The starting design is a 119-residue nanobody directed at a STAS domain-containing protein from Nocardiaceae.

Target sequence: MTVTPHNLDDEGTTRSKAMAESTVAVAATGAIFTSVSAGTDAVLVRVHGDIDMRSAPILRDYICGRVSVGVRLVLDLTNVGFFGIAGLTVFTALDETVESAGTTWCLVEGHAVHRLLEATSVVPSVRRFTTVDSAL

Starting nanobody: QVQLVESGGGLVQAGGSLRLSCAASGIIFRGGFDGWYRQAPGKERELVAGIEGIGGSTYYADSVKGRFTISRDNAKNTVYLQMNSLKPEDTAVYYCAAITEDGGLKMYWGQGTQVTVSS

This is the structural model for those sequences.
Amino acid sequence: MTVTPHNLDDEGTTRSKAMAESTVAVAATGAIFTSVSAGTDAVLVRVHGDIDMRSAPILRDYICGRVSVGVRLVLDLTNVGFFGIAGLTVFTALDETVESAGTTWCLVEGHAVHRLLEATSVVPSVRRFTTVDSAL
Amino acid sequence: QVQLVESGGGLVQAGGSLRLSCAASGIIFRGGFDGWYRQAPGKERELVAGIEGIGGSTYYADSVKGRFTISRDNAKNTVYLQMNSLKPEDTAVYYCAAITEDGGLKMYWGQGTQVTVSS
Repeated sequence: MTVTPHNLDDEGTTRSKAMAESTVAVAATGAIFTSVSAGTDAVLVRVHGDIDMRSAPILRDYICGRVSVGVRLVLDLTNVGFFGIAGLTVFTALDETVESAGTTWCLVEGHAVHRLLEATSVVPSVRRFTTVDSAL
Repeated sequence: QVQLVESGGGLVQAGGSLRLSCAASGIIFRGGFDGWYRQAPGKERELVAGIEGIGGSTYYADSVKGRFTISRDNAKNTVYLQMNSLKPEDTAVYYCAAITEDGGLKMYWGQGTQVTVSS
């Protein structure tokens, strides 16, 4: 099943066409991952559900497969209901992958991510935002 | 009954090395986030190094990258911090902490061990 490409508009308003690109939605242990192009310079990866010891490795592999030269990655975790300690491995894997590809990533955190970062005092290496609009 | 016991602190000359150990009882350093935090006089407690329990990914403060190494021995239920090339700025009380996900985030702290680096 192929979803429409990078001109995907969830609310039925679009401008164009394209289906933008092949976007893979991955259902894993209560989490769904989607990606969509944001213009020509960014990819937006969105996560719904929980990121725990079972889903974090799957997210890590998914998201690192979306890293491309010349394209920055925006990771949107605002719809994550639970973000466990295992989710921190996604950040380190992304750091390594973007360094190898010569690009960057940034984080849009939600309440669950914020809670964990405060508890651990881990400071991600990248800029953090509270809304997708501010990260694009 | 959870107990974290730090050891290995002391006085050391700048450029020297120390190894801190944190032995746990009542919990298992598995599936959590285990780390070393430090607090210098007049400063906030900060994360120095951490290790997450499943993947073994490690995290370091920028000020210690390349000089400090965190590791874990699951058989001994012990976390270590190897501190090399010590600087006077590393002087602080070092605390072991374990963060677990058992019905929610739970944090356990050791009593701390003093590290003093003289010039």

Residues are numbered sequentially along each chain, not by an antibody scheme, and all substitutions are in the binder. No experiment underlies the structures or binding outcomes described here; both are computed predictions.

The nanobody sits on a largely hydrophobic patch of helices and loops. Phe33 in CDR1 lies against target Ile85, Leu88, Thr120 and Val122. In CDR2, Glu52, Ile54 and Tyr59 meet target Thr89, Met53 and Leu88, respectively. In CDR3, Glu101 hydrogen-bonds to the backbone of target Ile85, while Ile99, Leu105 and Met107 cover target Arg115, Leu116, Ala119 and Thr120. From the framework, Tyr37 hydrogen-bonds to the backbone of target Thr120, and Leu47 touches target Ser121 and Val122. Each mutant is built on and compared with the template, meaning the best design so far.

## Mutant 1: Tyr59→Trp

Introducing Tyr59→Trp into CDR2 greatly decreases predicted affinity. The tyrosine rests against target Leu88 and hydrogen-bonds to its backbone, whereas the mutant cannot be placed reliably. Tryptophan is bulkier and lacks the hydroxyl, so it probably cannot reproduce that arrangement.

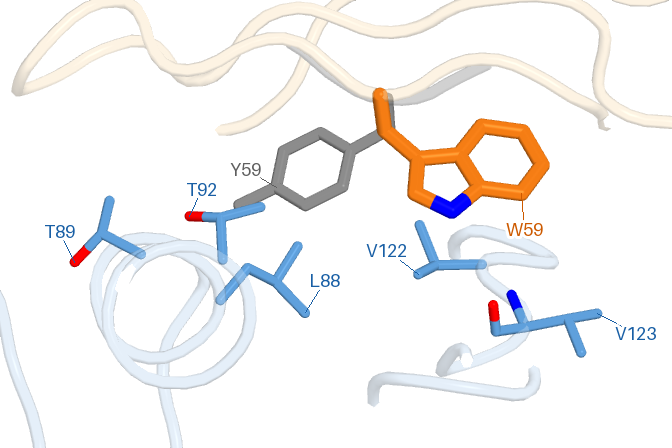
Tyr59→Trp overlaid on the template's pose, with the old side chain in gray, the new one in orange and target residues, including Leu88, Thr92 and Val122, in blue. In every panel, a dashed line is a polar contact in that particular model; the text counts only contacts that most of the models share.

## Mutant 2: Thr58→Glu + Glu101→Phe

The computed outcome of Thr58→Glu + Glu101→Phe is strongly negative for binding. Thr58 in CDR2 has no stable target contact, while Glu101 lies against target Gly84 and Ile85. No dependable binding mode emerges. Phenylalanine's side chain cannot hydrogen-bond to the target backbone, which is a plausible cause, although the two substitutions are not separated.

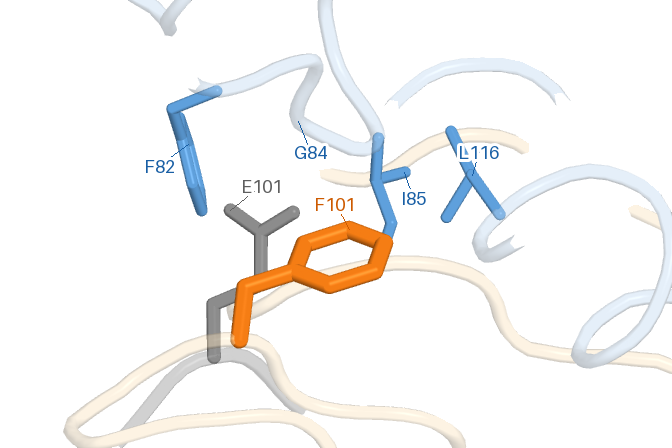
Glu101→Phe overlaid on the template's pose, near target Phe82, Gly84, Ile85 and Leu116.

## Mutant 3: Glu101→Asp

When Glu101→Asp is introduced into the template, predicted binding is greatly weakened. Aspartate keeps the charge but is one methylene shorter, and the mutant's position on the target is uncertain. In this template, the shorter side chain may fail to reach the backbone of target Ile85.

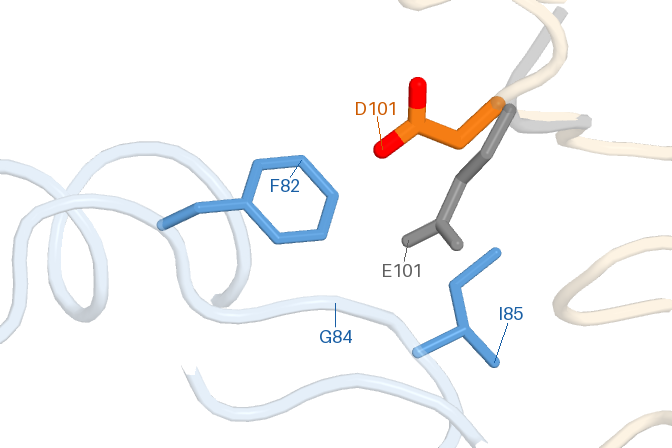
Glu101→Asp overlaid on the template's pose, near target Phe82, Gly84 and Ile85.

## Mutant 4: Ser57→Lys

Modelled binding after Ser57→Lys moves downward relative to the template. Ser57 in CDR2 only grazes target Thr89. The mutant, with its longer, positively charged side chain, has no well-defined placement, so the contacts do not explain the decline.

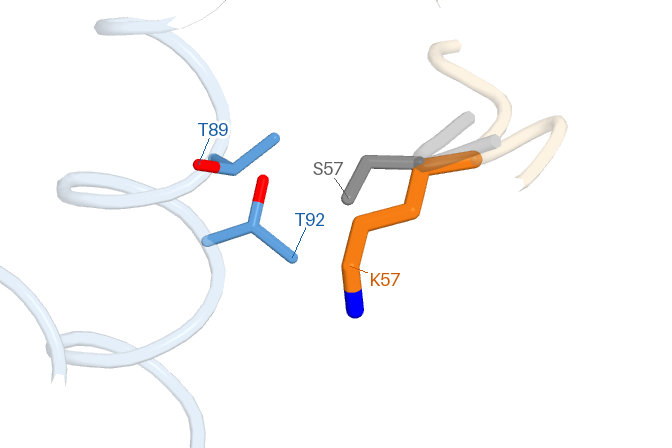
Ser57→Lys beside target Thr89 and Thr92.

## Mutant 5: Glu101→Arg

The prediction for Glu101→Arg is much poorer binding. Glutamate can accept a hydrogen bond from the backbone of target Ile85, whereas arginine is a larger donor of opposite charge. That mismatch may be why no convincing complex is obtained.

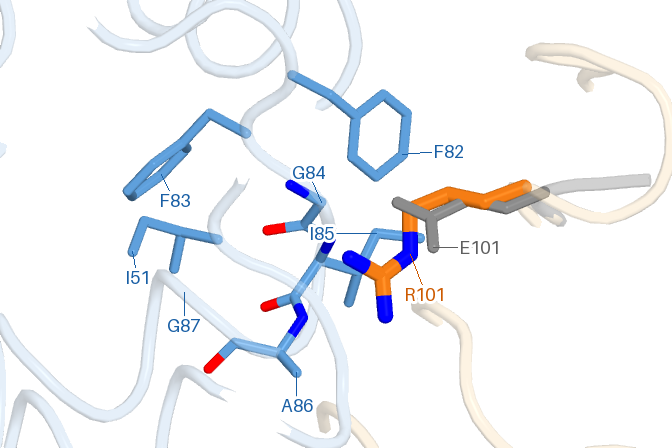
Glu101→Arg overlaid on the template's pose, near target Ile51 and Phe82 through Gly87.

## Mutant 6: Glu52→Asn + Ser57→Lys

Judged against the template, the Glu52→Asn + Ser57→Lys mutant has a firmer predicted hold on the target. In CDR2, Glu52 simply leans on target Thr89, whereas the neutral Asn52 hydrogen-bonds to the backbone of target Ile85. Lys57 reaches target Thr92, and binder Ile54 gains contacts with target Ile85 and Ala86.

Because Ser57→Lys alone is unfavorable, the gain appears to require Asn52, acting by itself or together with the lysine. A compact amide may let the loop settle closer to the helix. This mutant becomes the template.

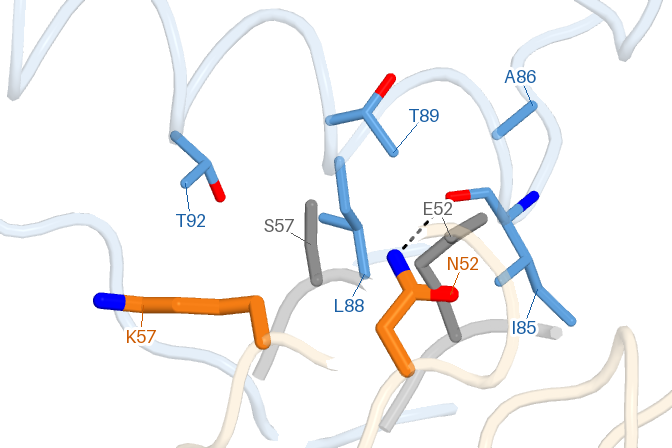
Glu52→Asn + Ser57→Lys beside target Ile85, Ala86, Leu88, Thr89 and Thr92.

## Mutant 7: Lys57→Arg

Introducing Lys57→Arg decreases predicted affinity. Arginine preserves both the positive charge and the contact with target Thr92, and adds a hydrogen bond to that residue. The contacts do not account for the loss, and they show that an extra hydrogen bond need not improve a design.

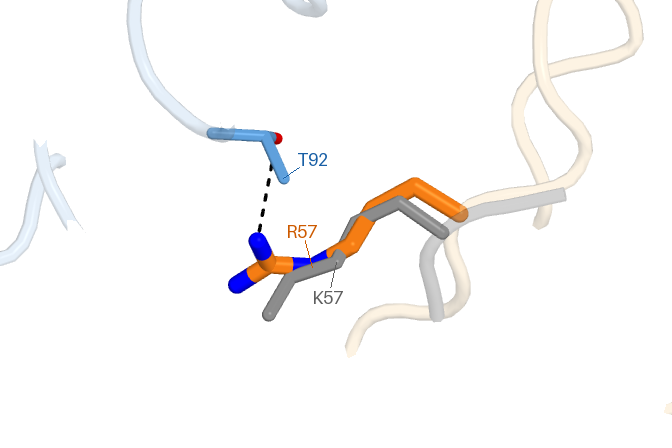
Lys57→Arg beside target Thr92.

## Mutant 8: Tyr59→Leu

Computed against the template, Tyr59→Leu is strongly negative for binding. In this template Tyr59 lies against target Val122, while the leucine mutant finds no reliable orientation. Together with the tryptophan result, this suggests that hydrophobicity is insufficient and that tyrosine's shape or hydroxyl matters.

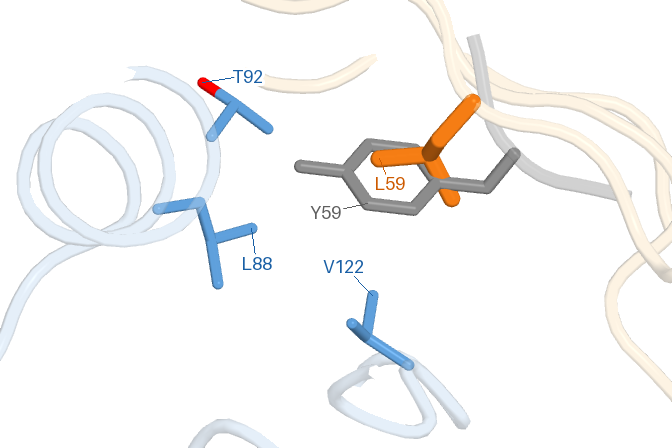
Tyr59→Leu beside target Leu88, Thr92 and Val122.

## Mutant 9: Lys57→His + Tyr59→Ser

When Lys57→His + Tyr59→Ser is introduced, modelled binding is severely weakened. The replaced residues touch target Thr92 and Val122, respectively, and the new contacts cannot be assigned. Serine retains a hydroxyl without the ring's reach or surface, which may be costly, but histidine could also contribute.

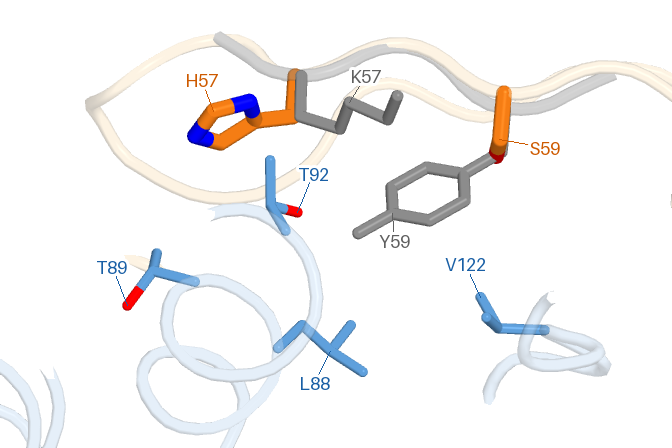
Lys57→His + Tyr59→Ser overlaid on the template's pose, near target Leu88, Thr89, Thr92 and Val122.

## Mutant 10: Glu101→Asp + Leu105→Lys

After Glu101→Asp + Leu105→Lys, predicted binding moves sharply downward. In the template's CDR3, Glu101 contacts target Phe82, Gly84 and Ile85, and Leu105 rests on target Leu116. The mutant has no trustworthy placement. Putting a charge at a leucine-to-leucine contact is probably unfavorable, though this mutant alone cannot apportion the loss.

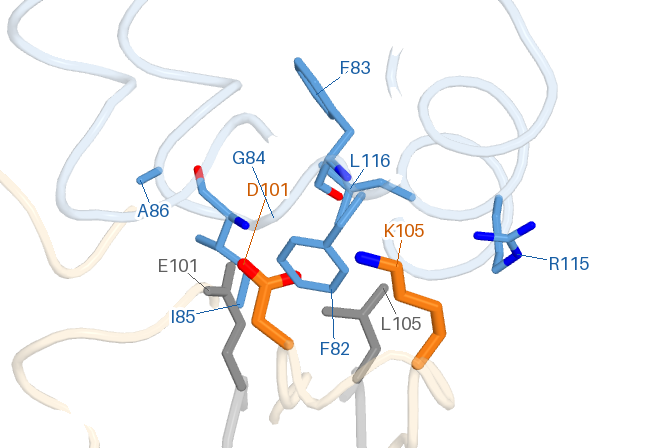
Glu101→Asp + Leu105→Lys overlaid on the template's pose, near target Phe82, Ile85, Arg115 and Leu116.

## Mutant 11: Phe33→Leu + Leu105→Tyr

The computed result of Phe33→Leu + Leu105→Tyr is far poorer binding. Phe33 bridges target Ile85, Leu88, Thr120 and Val122, and Leu105 meets target Leu116. The mutant's binding mode is unresolved. Leucine may underfill the first site, tyrosine may crowd the second, or both effects may apply.

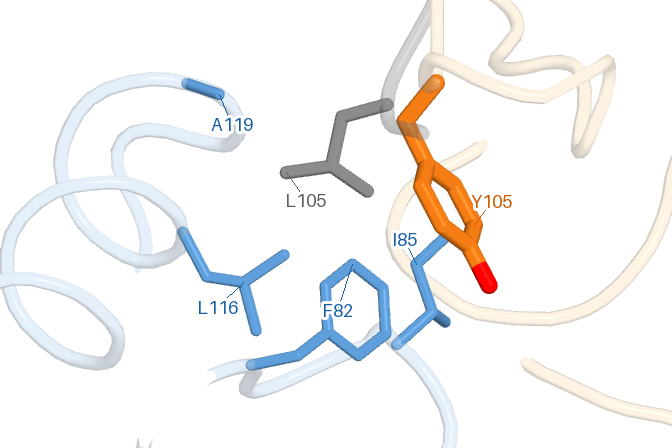
Leu105→Tyr overlaid on the template's pose, near target Phe82, Ile85, Leu116 and Ala119.

## Mutant 12: Glu101→Asp

Compared with the template, the Glu101→Asp mutant is expected to hold the target more firmly. Aspartate gives up the contact with target Gly84 but still touches target Phe82 and Ile85 and keeps the hydrogen bond to the latter's backbone. Binder Leu105 also gains a contact with target Ala119. Asp101 is carried forward.

The same substitution is strongly unfavorable in mutant 3, which lacks Asn52 and Lys57. The altered CDR2 may seat the nanobody so that the shorter acid now fits. Mutant 10 differs from the present one only by Lys105, which implicates that lysine in its loss.

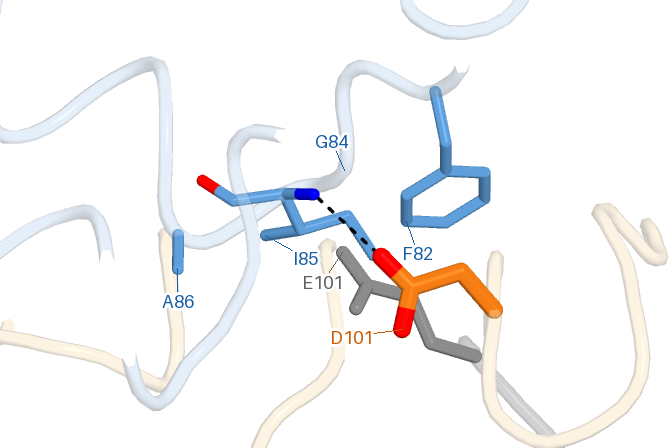
Glu101→Asp beside target Phe82, Gly84, Ile85 and Ala86.

## Mutant 13: Ile54→Leu

Introducing Ile54→Leu into CDR2 greatly decreases computed affinity. Isoleucine touches target Met53, Ile85, Ala86 and Thr89, of which leucine retains only Met53 and Ala86. The two residues are isomers, so branching close to the backbone appears to fit this surface better.

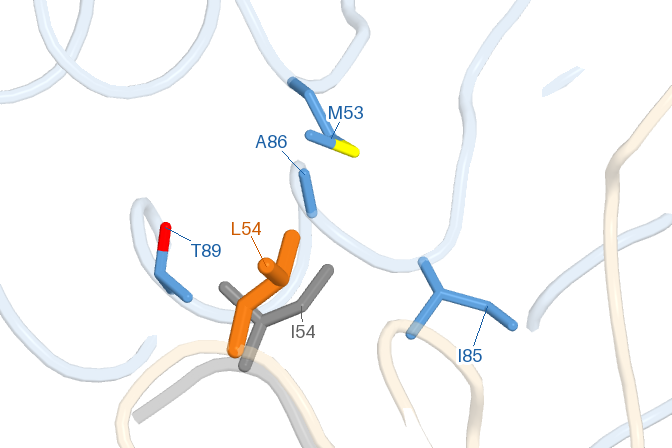
Ile54→Leu beside target Met53, Ile85, Ala86 and Thr89.

## Mutant 14: Thr100→Leu

The modelled effect of Thr100→Leu is strongly negative for binding. Thr100 only brushes target Ile85, and leucine makes no persistent contact. Nearby, binder Leu105 loses its contact with target Ala119, suggesting that the threonine acts indirectly by supporting the shape of CDR3.

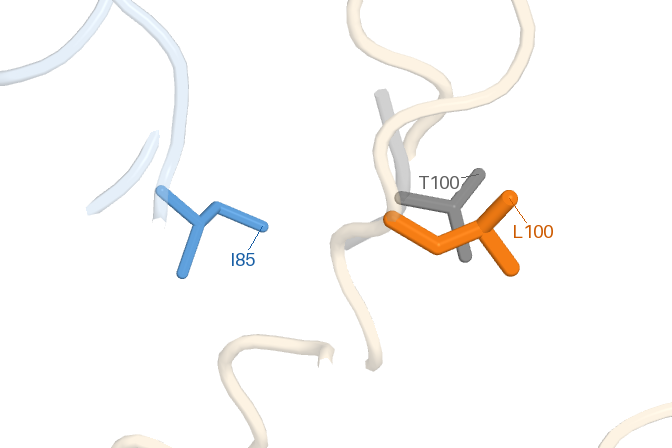
Thr100→Leu beside target Ile85.

## Mutant 15: Asp101→Asn

When Asp101→Asn enters the template, predicted binding is greatly weakened. Aspartate hydrogen-bonds to the backbone of target Ile85, while its similarly sized, neutral replacement yields no reliable complex. Target Ile85 lies at the start of a helix, where exposed backbone amides often favor a carboxylate, so the charge probably matters.

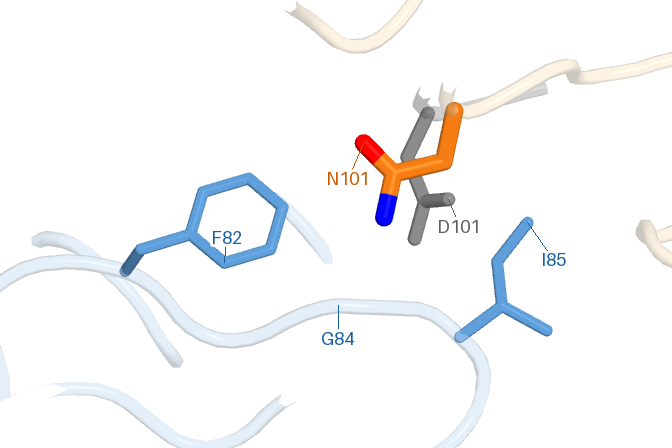
Asp101→Asn overlaid on the template's pose, near target Phe82, Gly84 and Ile85.

## Mutant 16: Met107→Lys

Computed binding after Met107→Lys moves upward relative to the template. Met107 in CDR3 rests against target Ala119, whereas lysine hydrogen-bonds to that residue's backbone. Carbonyls near the end of a helix are often available to donors, which may explain why an amine suits this site. Lys107 is retained.

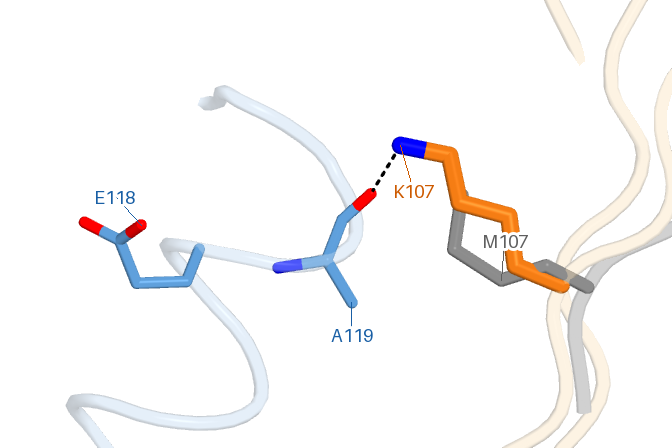
Met107→Lys beside target Glu118 and Ala119.

## Final design and target preferences

The best design is mutant 16, carrying Glu52→Asn + Ser57→Lys + Glu101→Asp + Met107→Lys. Its predicted binding is far better than that of the starting design, and its interface is modelled with confidence.

Final nanobody: QVQLVESGGGLVQAGGSLRLSCAASGIIFRGGFDGWYRQAPGKERELVAGINGIGGKTYYADSVKGRFTISRDNAKNTVYLQMNSLKPEDTAVYYCAAITDDGGLKKYWGQGTQVTVSS

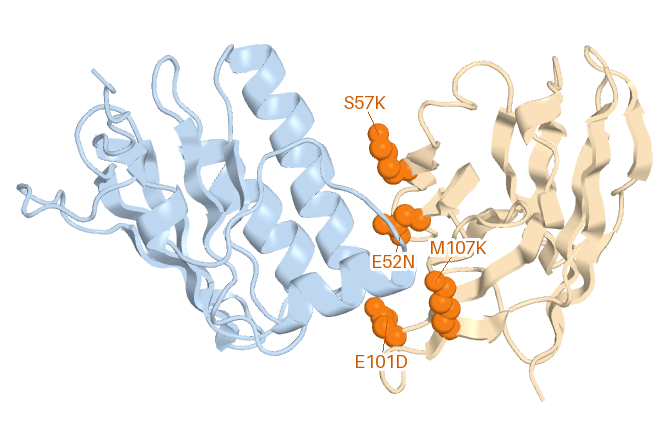
The whole final complex, with the target in pale blue, the binder in pale orange and the side chains that differ from the start as orange spheres.

The predictions favor closely fitted hydrophobic contacts. Binder Phe33 spans the patch, Ile54 covers target Met53, Ile85 and Ala86, Tyr59 meets target Val122, and Leu105 lies on target Arg115, Leu116 and Ala119. Binder Tyr37, Leu47 and Ile99 complete the site around target Thr120 and Ser121, although they are never varied.

They also favor polar groups that engage the target backbone: a small amide at binder position 52 and an acid at 101 for target Ile85, and lysine at 107 for target Ala119. Aspartate is preferred to glutamate at 101 only in the design with Asn52 and Lys57, though Lys57 is not among the final interface's main contacts.

The predictions disfavor neutral or positive residues at binder position 101, lysine at 105, arginine at 57, leucine at 54 or 100, and the tested replacements of Tyr59. Even conservative substitutions can have large effects here, and one that fails in one template may merit retesting after the interface changes.